The target was an HTH cro/C1-type domain-containing protein: MDNHFVNTTEEEILNFYQNISKIVRNVRQKKGISQLDLALEIGIKSVAFYSNCESCRYGKHFNLEHLYKISKALDIDICSFFKYT

The starting binder was an antibody Fv: VH: QVQLVESGGGVVRPGRSLRLSCAASGFTFSDYDYNWVRQAPGKGLEWVAYINVDGRLKYYRDSVKGRFTISRDDSKNTLYLQMNSLRTEDTAVYYCARAKVLKDVKGNLFEIMDVWGLGTTVTVSS VL: DIVMTQSPLSLSVTPGEPASISCRSSQSLVSDDGLNELDWYLQKPGHSPQLLIYLASERASGVPDRFSGSGSGTEYTLKISRVEAEDVGVYYCMQNLRYPLTFGQGTKLEIK

Folding the sequences together gives this model.
Amino acid sequence: MDNHFVNTTEEEILNFYQNISKIVRNVRQKKGISQLDLALEIGIKSVAFYSNCESCRYGKHFNLEHLYKISKALDIDICSFFKYT
Amino acid sequence: QVQLVESGGGVVRPGRSLRLSCAASGFTFSDYDYNWVRQAPGKGLEWVAYINVDGRLKYYRDSVKGRFTISRDDSKNTLYLQMNSLRTEDTAVYYCARAKVLKDVKGNLFEIMDVWGLGTTVTVSS
Amino acid sequence: DIVMTQSPLSLSVTPGEPASISCRSSQSLVSDDGLNELDWYLQKPGHSPQLLIYLASERASGVPDRFSGSGSGTEYTLKISRVEAEDVGVYYCMQNLRYPLTFGQGTKLEIK
Repeated sequence: MDNHFVNTTEEEILNFYQNISKIVRNVRQKKGISQLDLALEIGIKSVAFYSNCESCRYGKHFNLEHLYKISKALDIDICSFFKYT
Repeated sequence: QVQLVESGGGVVRPGRSLRLSCAASGFTFSDYDYNWVRQAPGKGLEWVAYINVDGRLKYYRDSVKGRFTISRDDSKNTLYLQMNSLRTEDTAVYYCARAKVLKDVKGNLFEIMDVWGLGTTVTVSS
Repeated sequence: DIVMTQSPLSLSVTPGEPASISCRSSQSLVSDDGLNELDWYLQKPGHSPQLLIYLASERASGVPDRFSGSGSGTEYTLKISRVEAEDVGVYYCMQNLRYPLTFGQGTKLEIK
């Protein structure tokens, strides 16, 4: 448990990552790209790990390197992943 | 008042080009995605093209891919459809439609075409 | 491409009576988030389309409560509880799950 001046909760942080993952999922699905195909495109060996990041299950979430690669694979501005956060 | 107004339609021969414009007023143009949807005389609605908020994601129906280009100029609050190599089957009323991104009660994102233009008529005949 | 099939293609209704329009998709319209990505539009004679229903069952702003939508997966229904003269026009379902976006053929509603 951190004592600092920023008032941020674990739920707020999870919501931040969930919003990013929902944008990724929406764009991927609109393009008709499976989680497996996108995971392979960006070099993630485990589709289960990708799926957990896309749903924010088990404490998993996309990191900045993931988002950069996803933005290239989907041909979208990386800043768009933060539009609704 | 929220409004979209298309222009640039006309009568042209096959193989020629037209550029459609869609002028927006009453809202912040740069906040939205846009679609073009067309309707041949006496026929149903047919989606043509999409452009996202940053202008980098573009999608086209197969029959227009390579011939049509959707674009946006946010400084002019205007959406465009450049139509090259026109064919008689492109004859239609062309509508622009604003796409609004919303969240459901769980925070899931979805999109609706909530504002449509008045339409501009394109006739391609020999 | 996801094919959208409407029935009936034409409907003639006595004012005050109910109307029902079916829409069937060639594959499920349920998104990875569990949303039914099916929208309904009305095009009144001489007008551009207007949004009526989104996410299968949600009424758009300003749409009277006599309009209701239902369904999931591959089968969807638009109902009008009491048809009024202003309801005449062509009704379209559209899937918004993935590109290309696709419409049903339309259902023309007329007053007897």

We number each chain sequentially. Binder residues carry HC or LC, for heavy or light chain, and unlabelled residues belong to the target.

The site had two parts. A helical stretch rich in positive charge, from Asn19 to Lys31, faced mainly the LC loops and HC CDR3. A second stretch, from Lys72 to Tyr84, offered acidic and hydrophobic side chains to HC CDR2 and CDR3. All structures and binding effects here came from computation, not measurement.

## Mutant 1

We begin with HC Asn52 to Arg and LC Leu101 to Glu. The original residues only grazed Ile76 and Lys30, respectively. Together, these mutations are expected to help, and both were kept.

HC Arg52 lay against Ser80 and hydrogen-bonded to its backbone, although HC Asp54 lost its own bond to that serine. LC Glu101 formed a salt bridge with Lys30. Turning marginal contacts into specific polar ones probably contributed.

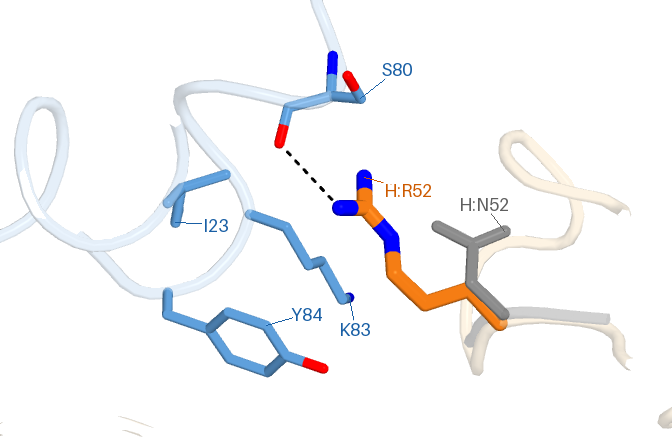
HC Asn52 to Arg near Ile23, Ser80, Lys83 and Tyr84, with the old binder overlaid on the new pose (old side chain gray, new orange, target residues blue). Here and below, any dashes link polar atoms that lie close in one sampled model; the description keeps to bonds found in a majority of the models.

## Mutant 2

Next came HC Leu57 to Asp and HC Lys103 to Arg. The leucine had rested on Ile76, and the lysine had hydrogen-bonded to Asn19. This pair is also expected to help, so it was carried forward.

HC Asp57 stayed against Ile76, while HC Arg103 bonded to both Asn19 and the Tyr84 backbone. Arginine's broad guanidinium group may have suited bridging the two stretches, though neither mutation was tested alone.

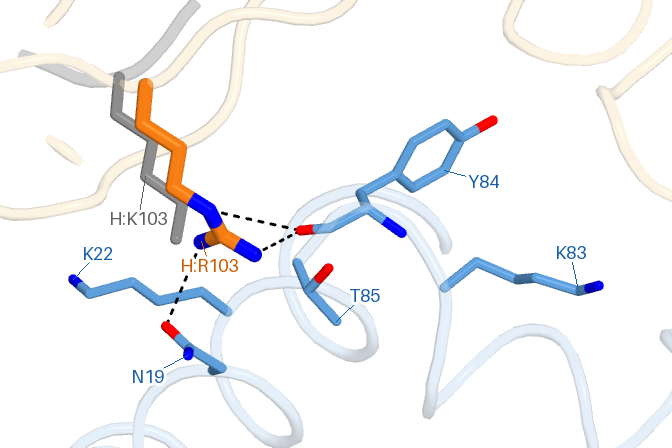
HC Lys103 to Arg, with Asn19, Lys22, Lys83 and Tyr84.

## Mutant 3

LC Asn96 to Trp was paired with LC Arg98 to Ala. The asparagine's backbone had bonded to Lys30, and the arginine had leaned on Lys30 and Gly32. Compared with the best design so far, the pair is expected to hurt badly, and it was dropped.

No reliable binding pose emerged. Crowding by tryptophan or loss of the arginine's packing can only be guesses.

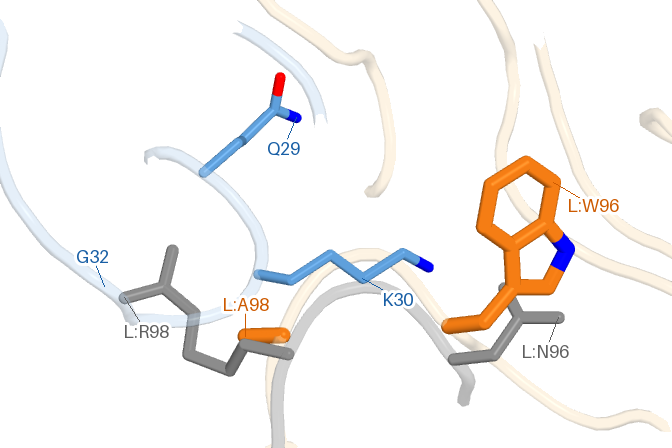
LC Asn96 to Trp and LC Arg98 to Ala, with Gln29, Lys30 and Gly32.

## Mutant 4

HC Val101 to Ile changed a residue lying against Tyr84, and HC Lys106 to Leu changed one whose backbone bonded to Lys22. The combination is expected to help and became the best design so far.

HC Ile101 still met Tyr84, whereas HC Leu106 only brushed Lys22. Elsewhere, HC Arg56 switched its salt bridge from Asp77 to Asp75. More hydrophobic surface against the tyrosine, or less positive charge near Lys22, could explain the gain.

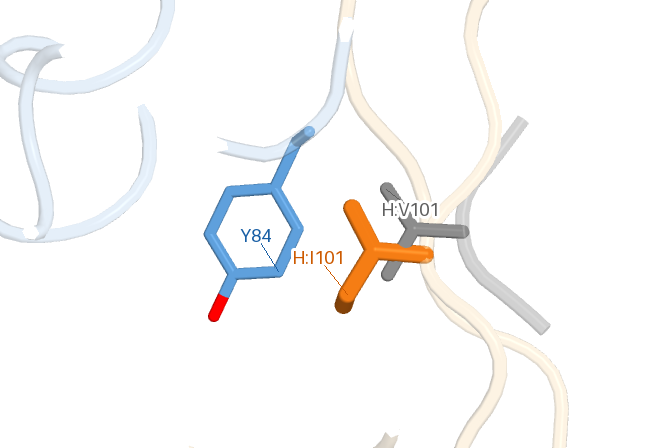
HC Val101 to Ile beside Tyr84.

## Mutant 5

HC Leu106 to Tyr revisited that glancing contact with Lys22. Little change in binding is expected, and leucine stayed.

The tyrosine hardly reached Lys22 either, so its ring probably had nothing to settle against.

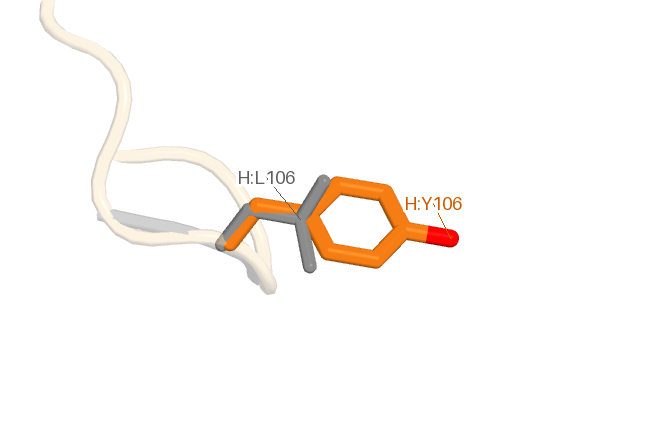
HC Leu106 to Tyr, with no target residue near enough to draw.

## Mutant 6

HC Arg56 to Gly removed a side chain that paired with Asp75 and touched Ile76. It is expected neither to help nor to hurt, and arginine was retained.

HC Gly56 made a backbone-to-backbone hydrogen bond with Asp77, while HC Asp54 lost its hold there. The new bond may have offset the losses, or the salt bridge may have been worth little.

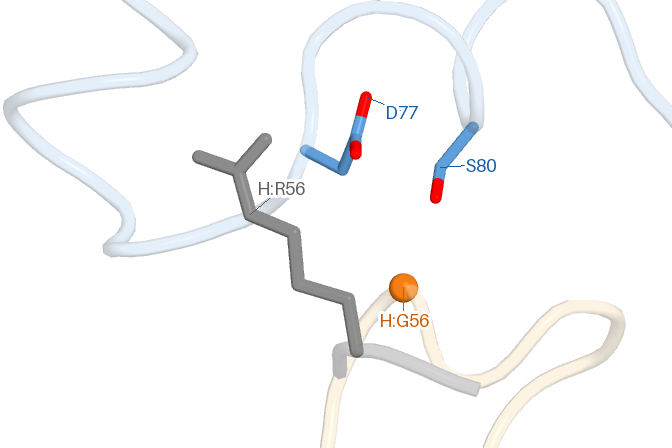
HC Arg56 to Gly near Asp77 and Ser80, with the old binder overlaid on the new pose.

## Mutant 7

HC Leu109 to Tyr came with LC Asn96 to Gln. The leucine had sat against Ile23 and Asn26, and the asparagine's backbone had bonded to Lys30. These mutations are expected to hurt greatly, and neither was kept.

HC Tyr109 contacted Lys22, Ile23 and Tyr84, and LC Gln96 preserved the backbone bond. However, HC Asp33 and HC Arg52 lost their hydrogen bonds to Tyr84. The larger ring may have disturbed that network, though the glutamine could share the blame.

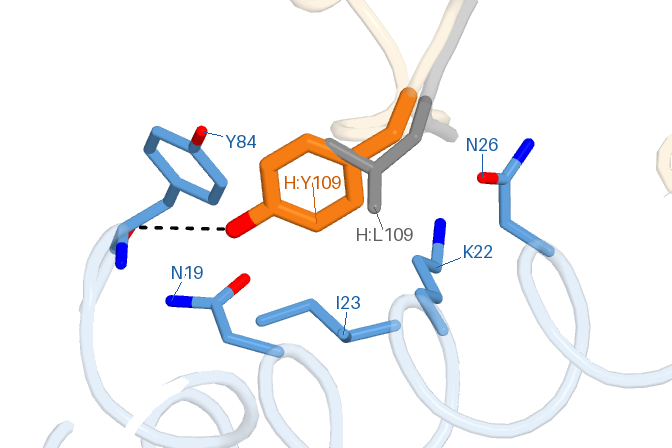
HC Leu109 to Tyr among Asn19, Lys22, Ile23, Asn26 and Tyr84.

## Mutant 8

HC Ile101 to Phe altered a side chain resting on Tyr84. On its own, this mutation is expected to help, and it joined the best design so far.

HC Phe101 kept the same partner. A broad aromatic ring plausibly covered the tyrosine better than a branched aliphatic chain did.

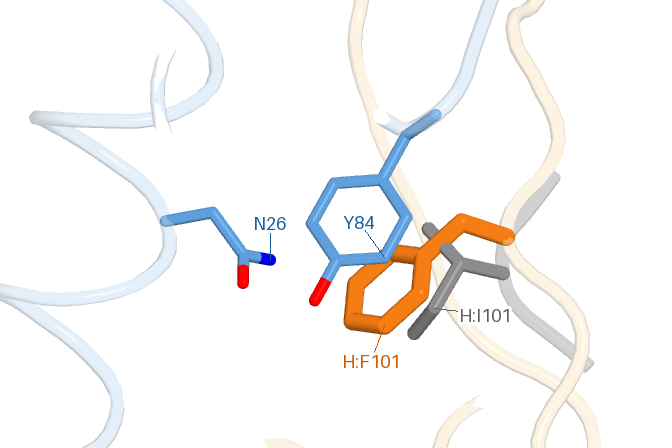
HC Ile101 to Phe, with Asn26 and Tyr84.

## Mutant 9

HC Arg56 to Ile accompanied HC Asn108 to Pro. The arginine had paired with Asp75 while sitting near the like-charged Lys72, and the asparagine had hydrogen-bonded to Lys22. The changes are expected to hurt and were set aside.

HC Ile56 only skimmed Asp75 and Asp77, as HC Pro108 did Lys22. LC Asp33 also lost its salt bridge to Lys22. Since glycine had been tolerated at HC position 56, disruption around Lys22 seemed the likelier cause, though unproven.

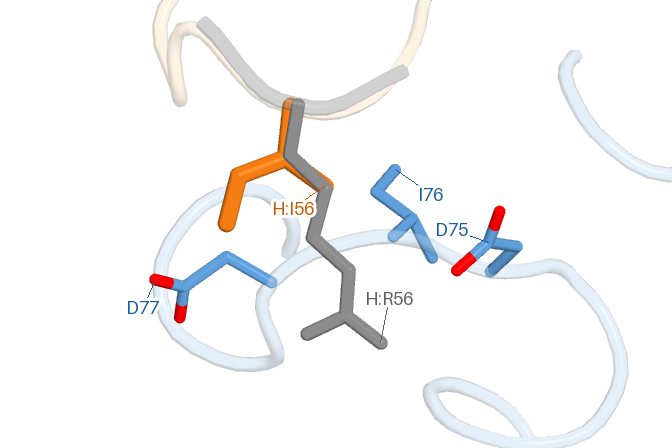
HC Arg56 to Ile beside Asp75, Ile76 and Asp77.

## Mutant 10

HC Gly55 to Pro changed a CDR2 residue with no lasting target contact. Proline here is expected to hurt, so glycine remained.

The proline found no steady partner either, but HC Arg52 came away from Ile76 and HC Asp54 lost its bond to Ser80. Its rigid backbone probably shifted these neighbours.

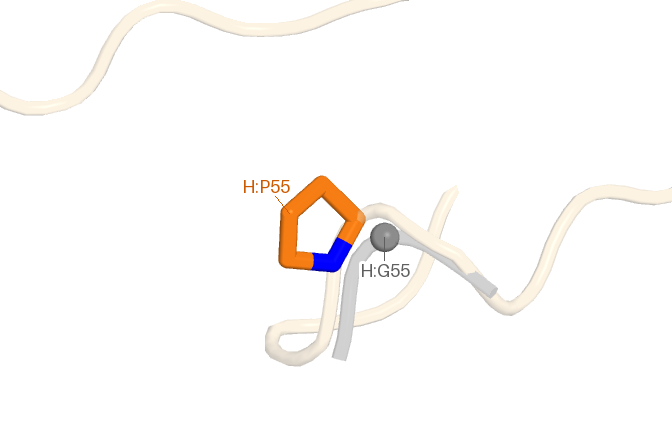
HC Gly55 to Pro, with no target residue within drawing range.

## Mutant 11

HC Asp54 to Asn was combined with HC Phe101 to Glu. The aspartate had bonded to Ser80 and the Asp77 backbone, and the phenylalanine had lain against Tyr84. This pairing is expected to hurt and went no further.

HC Asn54 held only Ser80. HC Glu101 still touched Tyr84, adding a hydrogen bond to it and a salt bridge with Lys83, but HC Asp33 lost the tyrosine. The new polar contacts apparently could not repay the missing ring and bonds.

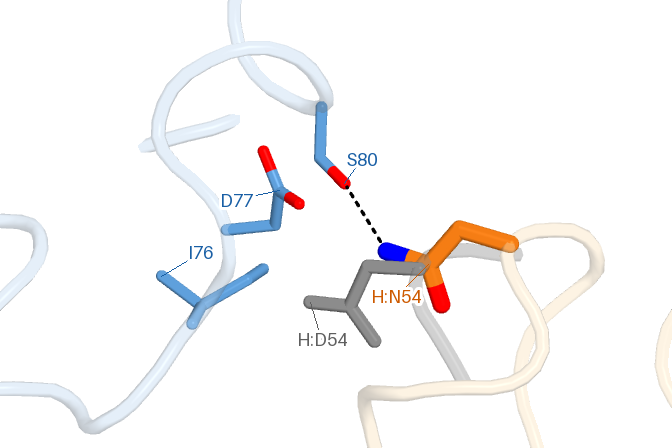
HC Asp54 to Asn, with Ile76, Asp77 and Ser80.

## Mutant 12

In LC CDR1, LC Ser31 to Asn replaced a residue that just reached Gln29. Binding is expected to stay about the same, and serine was kept.

The asparagine was equally peripheral, which probably explained the tolerance, even though LC Leu97 slipped off Gln29.

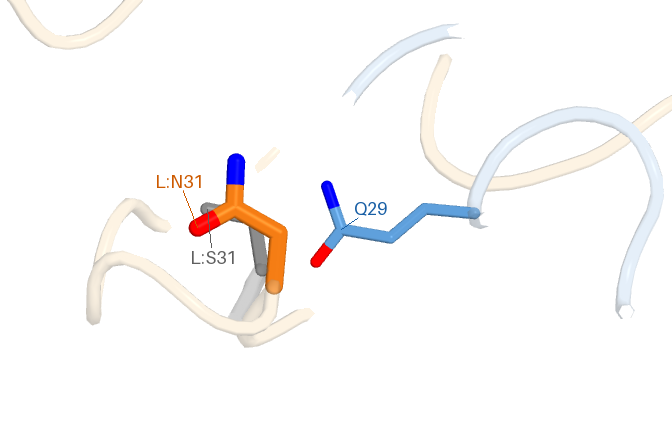
LC Ser31 to Asn near Gln29.

## Mutant 13

Here we had HC Asp57 to Ile and HC Arg103 to Phe. By now the aspartate paired with Lys31 and touched Ile76, while the arginine met Asn19 and bonded to the Tyr84 backbone. The mutations are expected to hurt severely and were discarded.

The complex could not be modelled with confidence, so no new contacts explained this. Chemically, neither hydrophobic replacement could supply the former side-chain bonds.

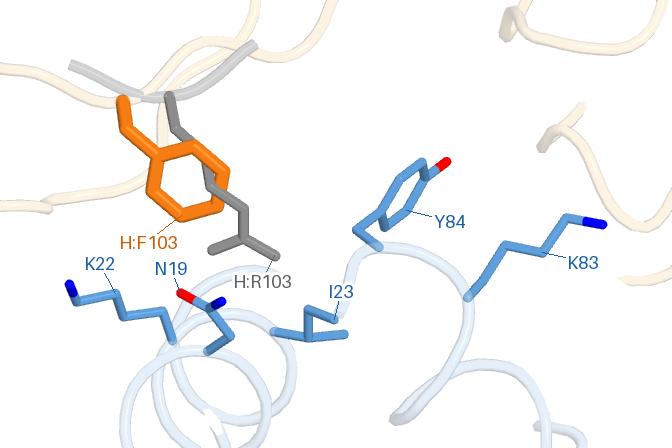
HC Arg103 to Phe, with Asn19, Lys22, Ile23, Lys83 and Tyr84.

## Mutant 14

HC Arg52 to Ile and HC Phe101 to Gln both involved Tyr84. The arginine had hydrogen-bonded to it while touching Ile76, and the phenylalanine had pressed against it. Expected to hurt substantially, the pair was not adopted.

HC Ile52 met Lys83 instead. HC Gln101 stayed on Tyr84, but HC Asp33 and HC Val53 lost their packing there, suggesting that the cluster around the tyrosine had loosened.

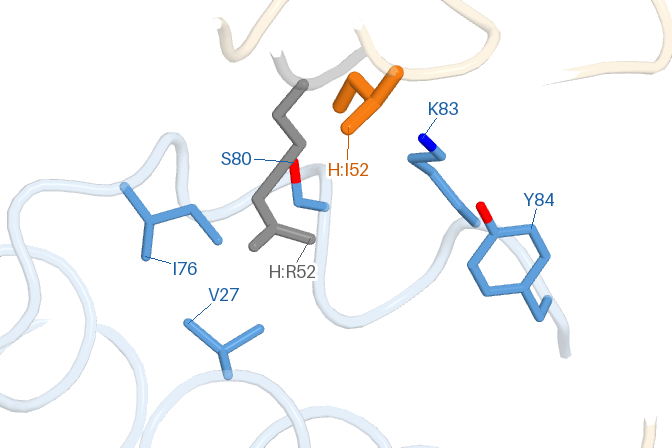
HC Arg52 to Ile among Val27, Ile76, Ser80, Lys83 and Tyr84.

## Mutant 15

LC Asp33 to Gln came with LC Arg98 to Glu. The aspartate had formed salt bridges with Lys22 and Arg25, and the arginine had touched Gly32. Together they are expected to hurt a great deal, so the best design so far stood.

LC Gln33 merely rested on Arg25, and LC Glu98 met Lys30 without a salt bridge. Losing charge pairing along the basic helix was a plausible cause, though the two effects could not be separated.

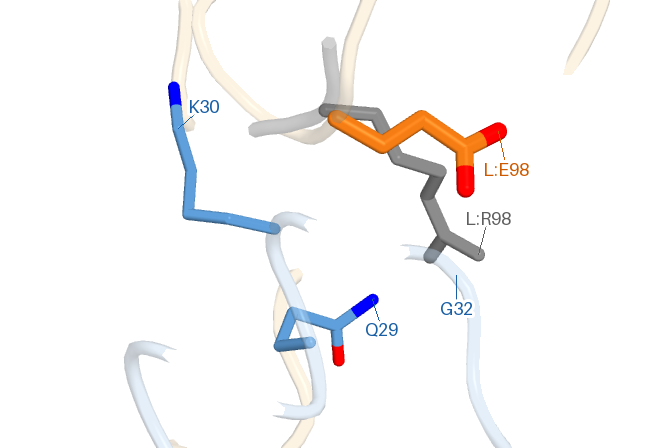
LC Arg98 to Glu beside Gln29, Lys30 and Gly32.

## Mutant 16

HC Arg52 to Ile returned, now with HC Asp54 to Tyr. The arginine had engaged Ile76 and Tyr84, and the aspartate Asp77 and Ser80. This combination is expected to hurt sharply, and it was left behind.

HC Ile52 scarcely reached Ser80 and Lys83, and HC Tyr54 lay against Cys79. Although new polar contacts appeared elsewhere, HC Asp33 and HC Val53 again lost Tyr84, probably a costly rearrangement.

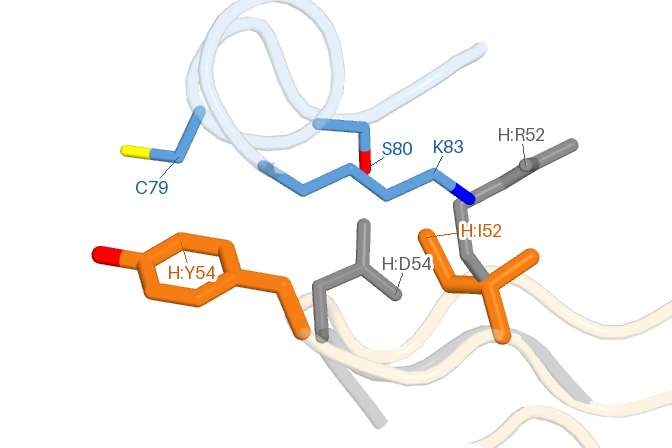
HC Arg52 to Ile and HC Asp54 to Tyr near Cys79, Ser80 and Lys83, with the old binder overlaid on the new pose.

## The design and its lessons

The best design overall was mutant 8: VH: QVQLVESGGGVVRPGRSLRLSCAASGFTFSDYDYNWVRQAPGKGLEWVAYIRVDGRDKYYRDSVKGRFTISRDDSKNTLYLQMNSLRTEDTAVYYCARAKFLRDVLGNLFEIMDVWGLGTTVTVSS VL: DIVMTQSPLSLSVTPGEPASISCRSSQSLVSDDGLNELDWYLQKPGHSPQLLIYLASERASGVPDRFSGSGSGTEYTLKISRVEAEDVGVYYCMQNLRYPETFGQGTKLEIK

It carried HC Asn52 to Arg, HC Leu57 to Asp, HC Val101 to Phe, HC Lys103 to Arg, HC Lys106 to Leu and LC Leu101 to Glu. Relative to the start, these are expected to help greatly, and the interface was modelled with confidence.

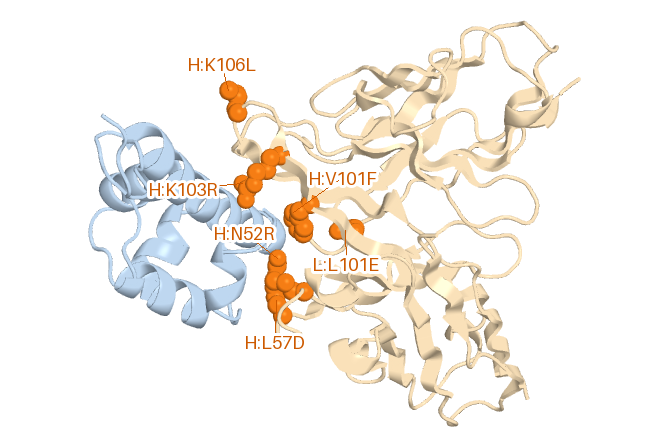
The final complex, with the target pale blue, the binder pale orange and the changed side chains as orange spheres.

So what did this target want? Around Tyr84, the predictions favored an aromatic ring at HC position 101, the only gain traced to a single mutation. It was supported by packing from HC Leu109 and hydrogen bonds from HC Asp33, HC Arg52 and HC Arg103.

Along the basic helix, they favored acids: LC Asp33 for Lys22 and Arg25, LC Asp32 for Arg28, LC Glu101 and HC Glu111 for Lys30, and HC Asp57 for Lys31. Beside Asp77 and Ser80, they favored a short hydrogen-bonding HC Asp54 next to a flexible HC Gly55.

HC positions 56 and 106 and LC position 31 tolerated some change. The predictions argued against proline at HC position 55 and, on evidence from paired mutations only, against hydrophobic replacements for the key polar residues, polar replacements for HC Phe101, extra bulk at HC Leu109 or LC Asn96, and giving up LC Asp33 or LC Arg98.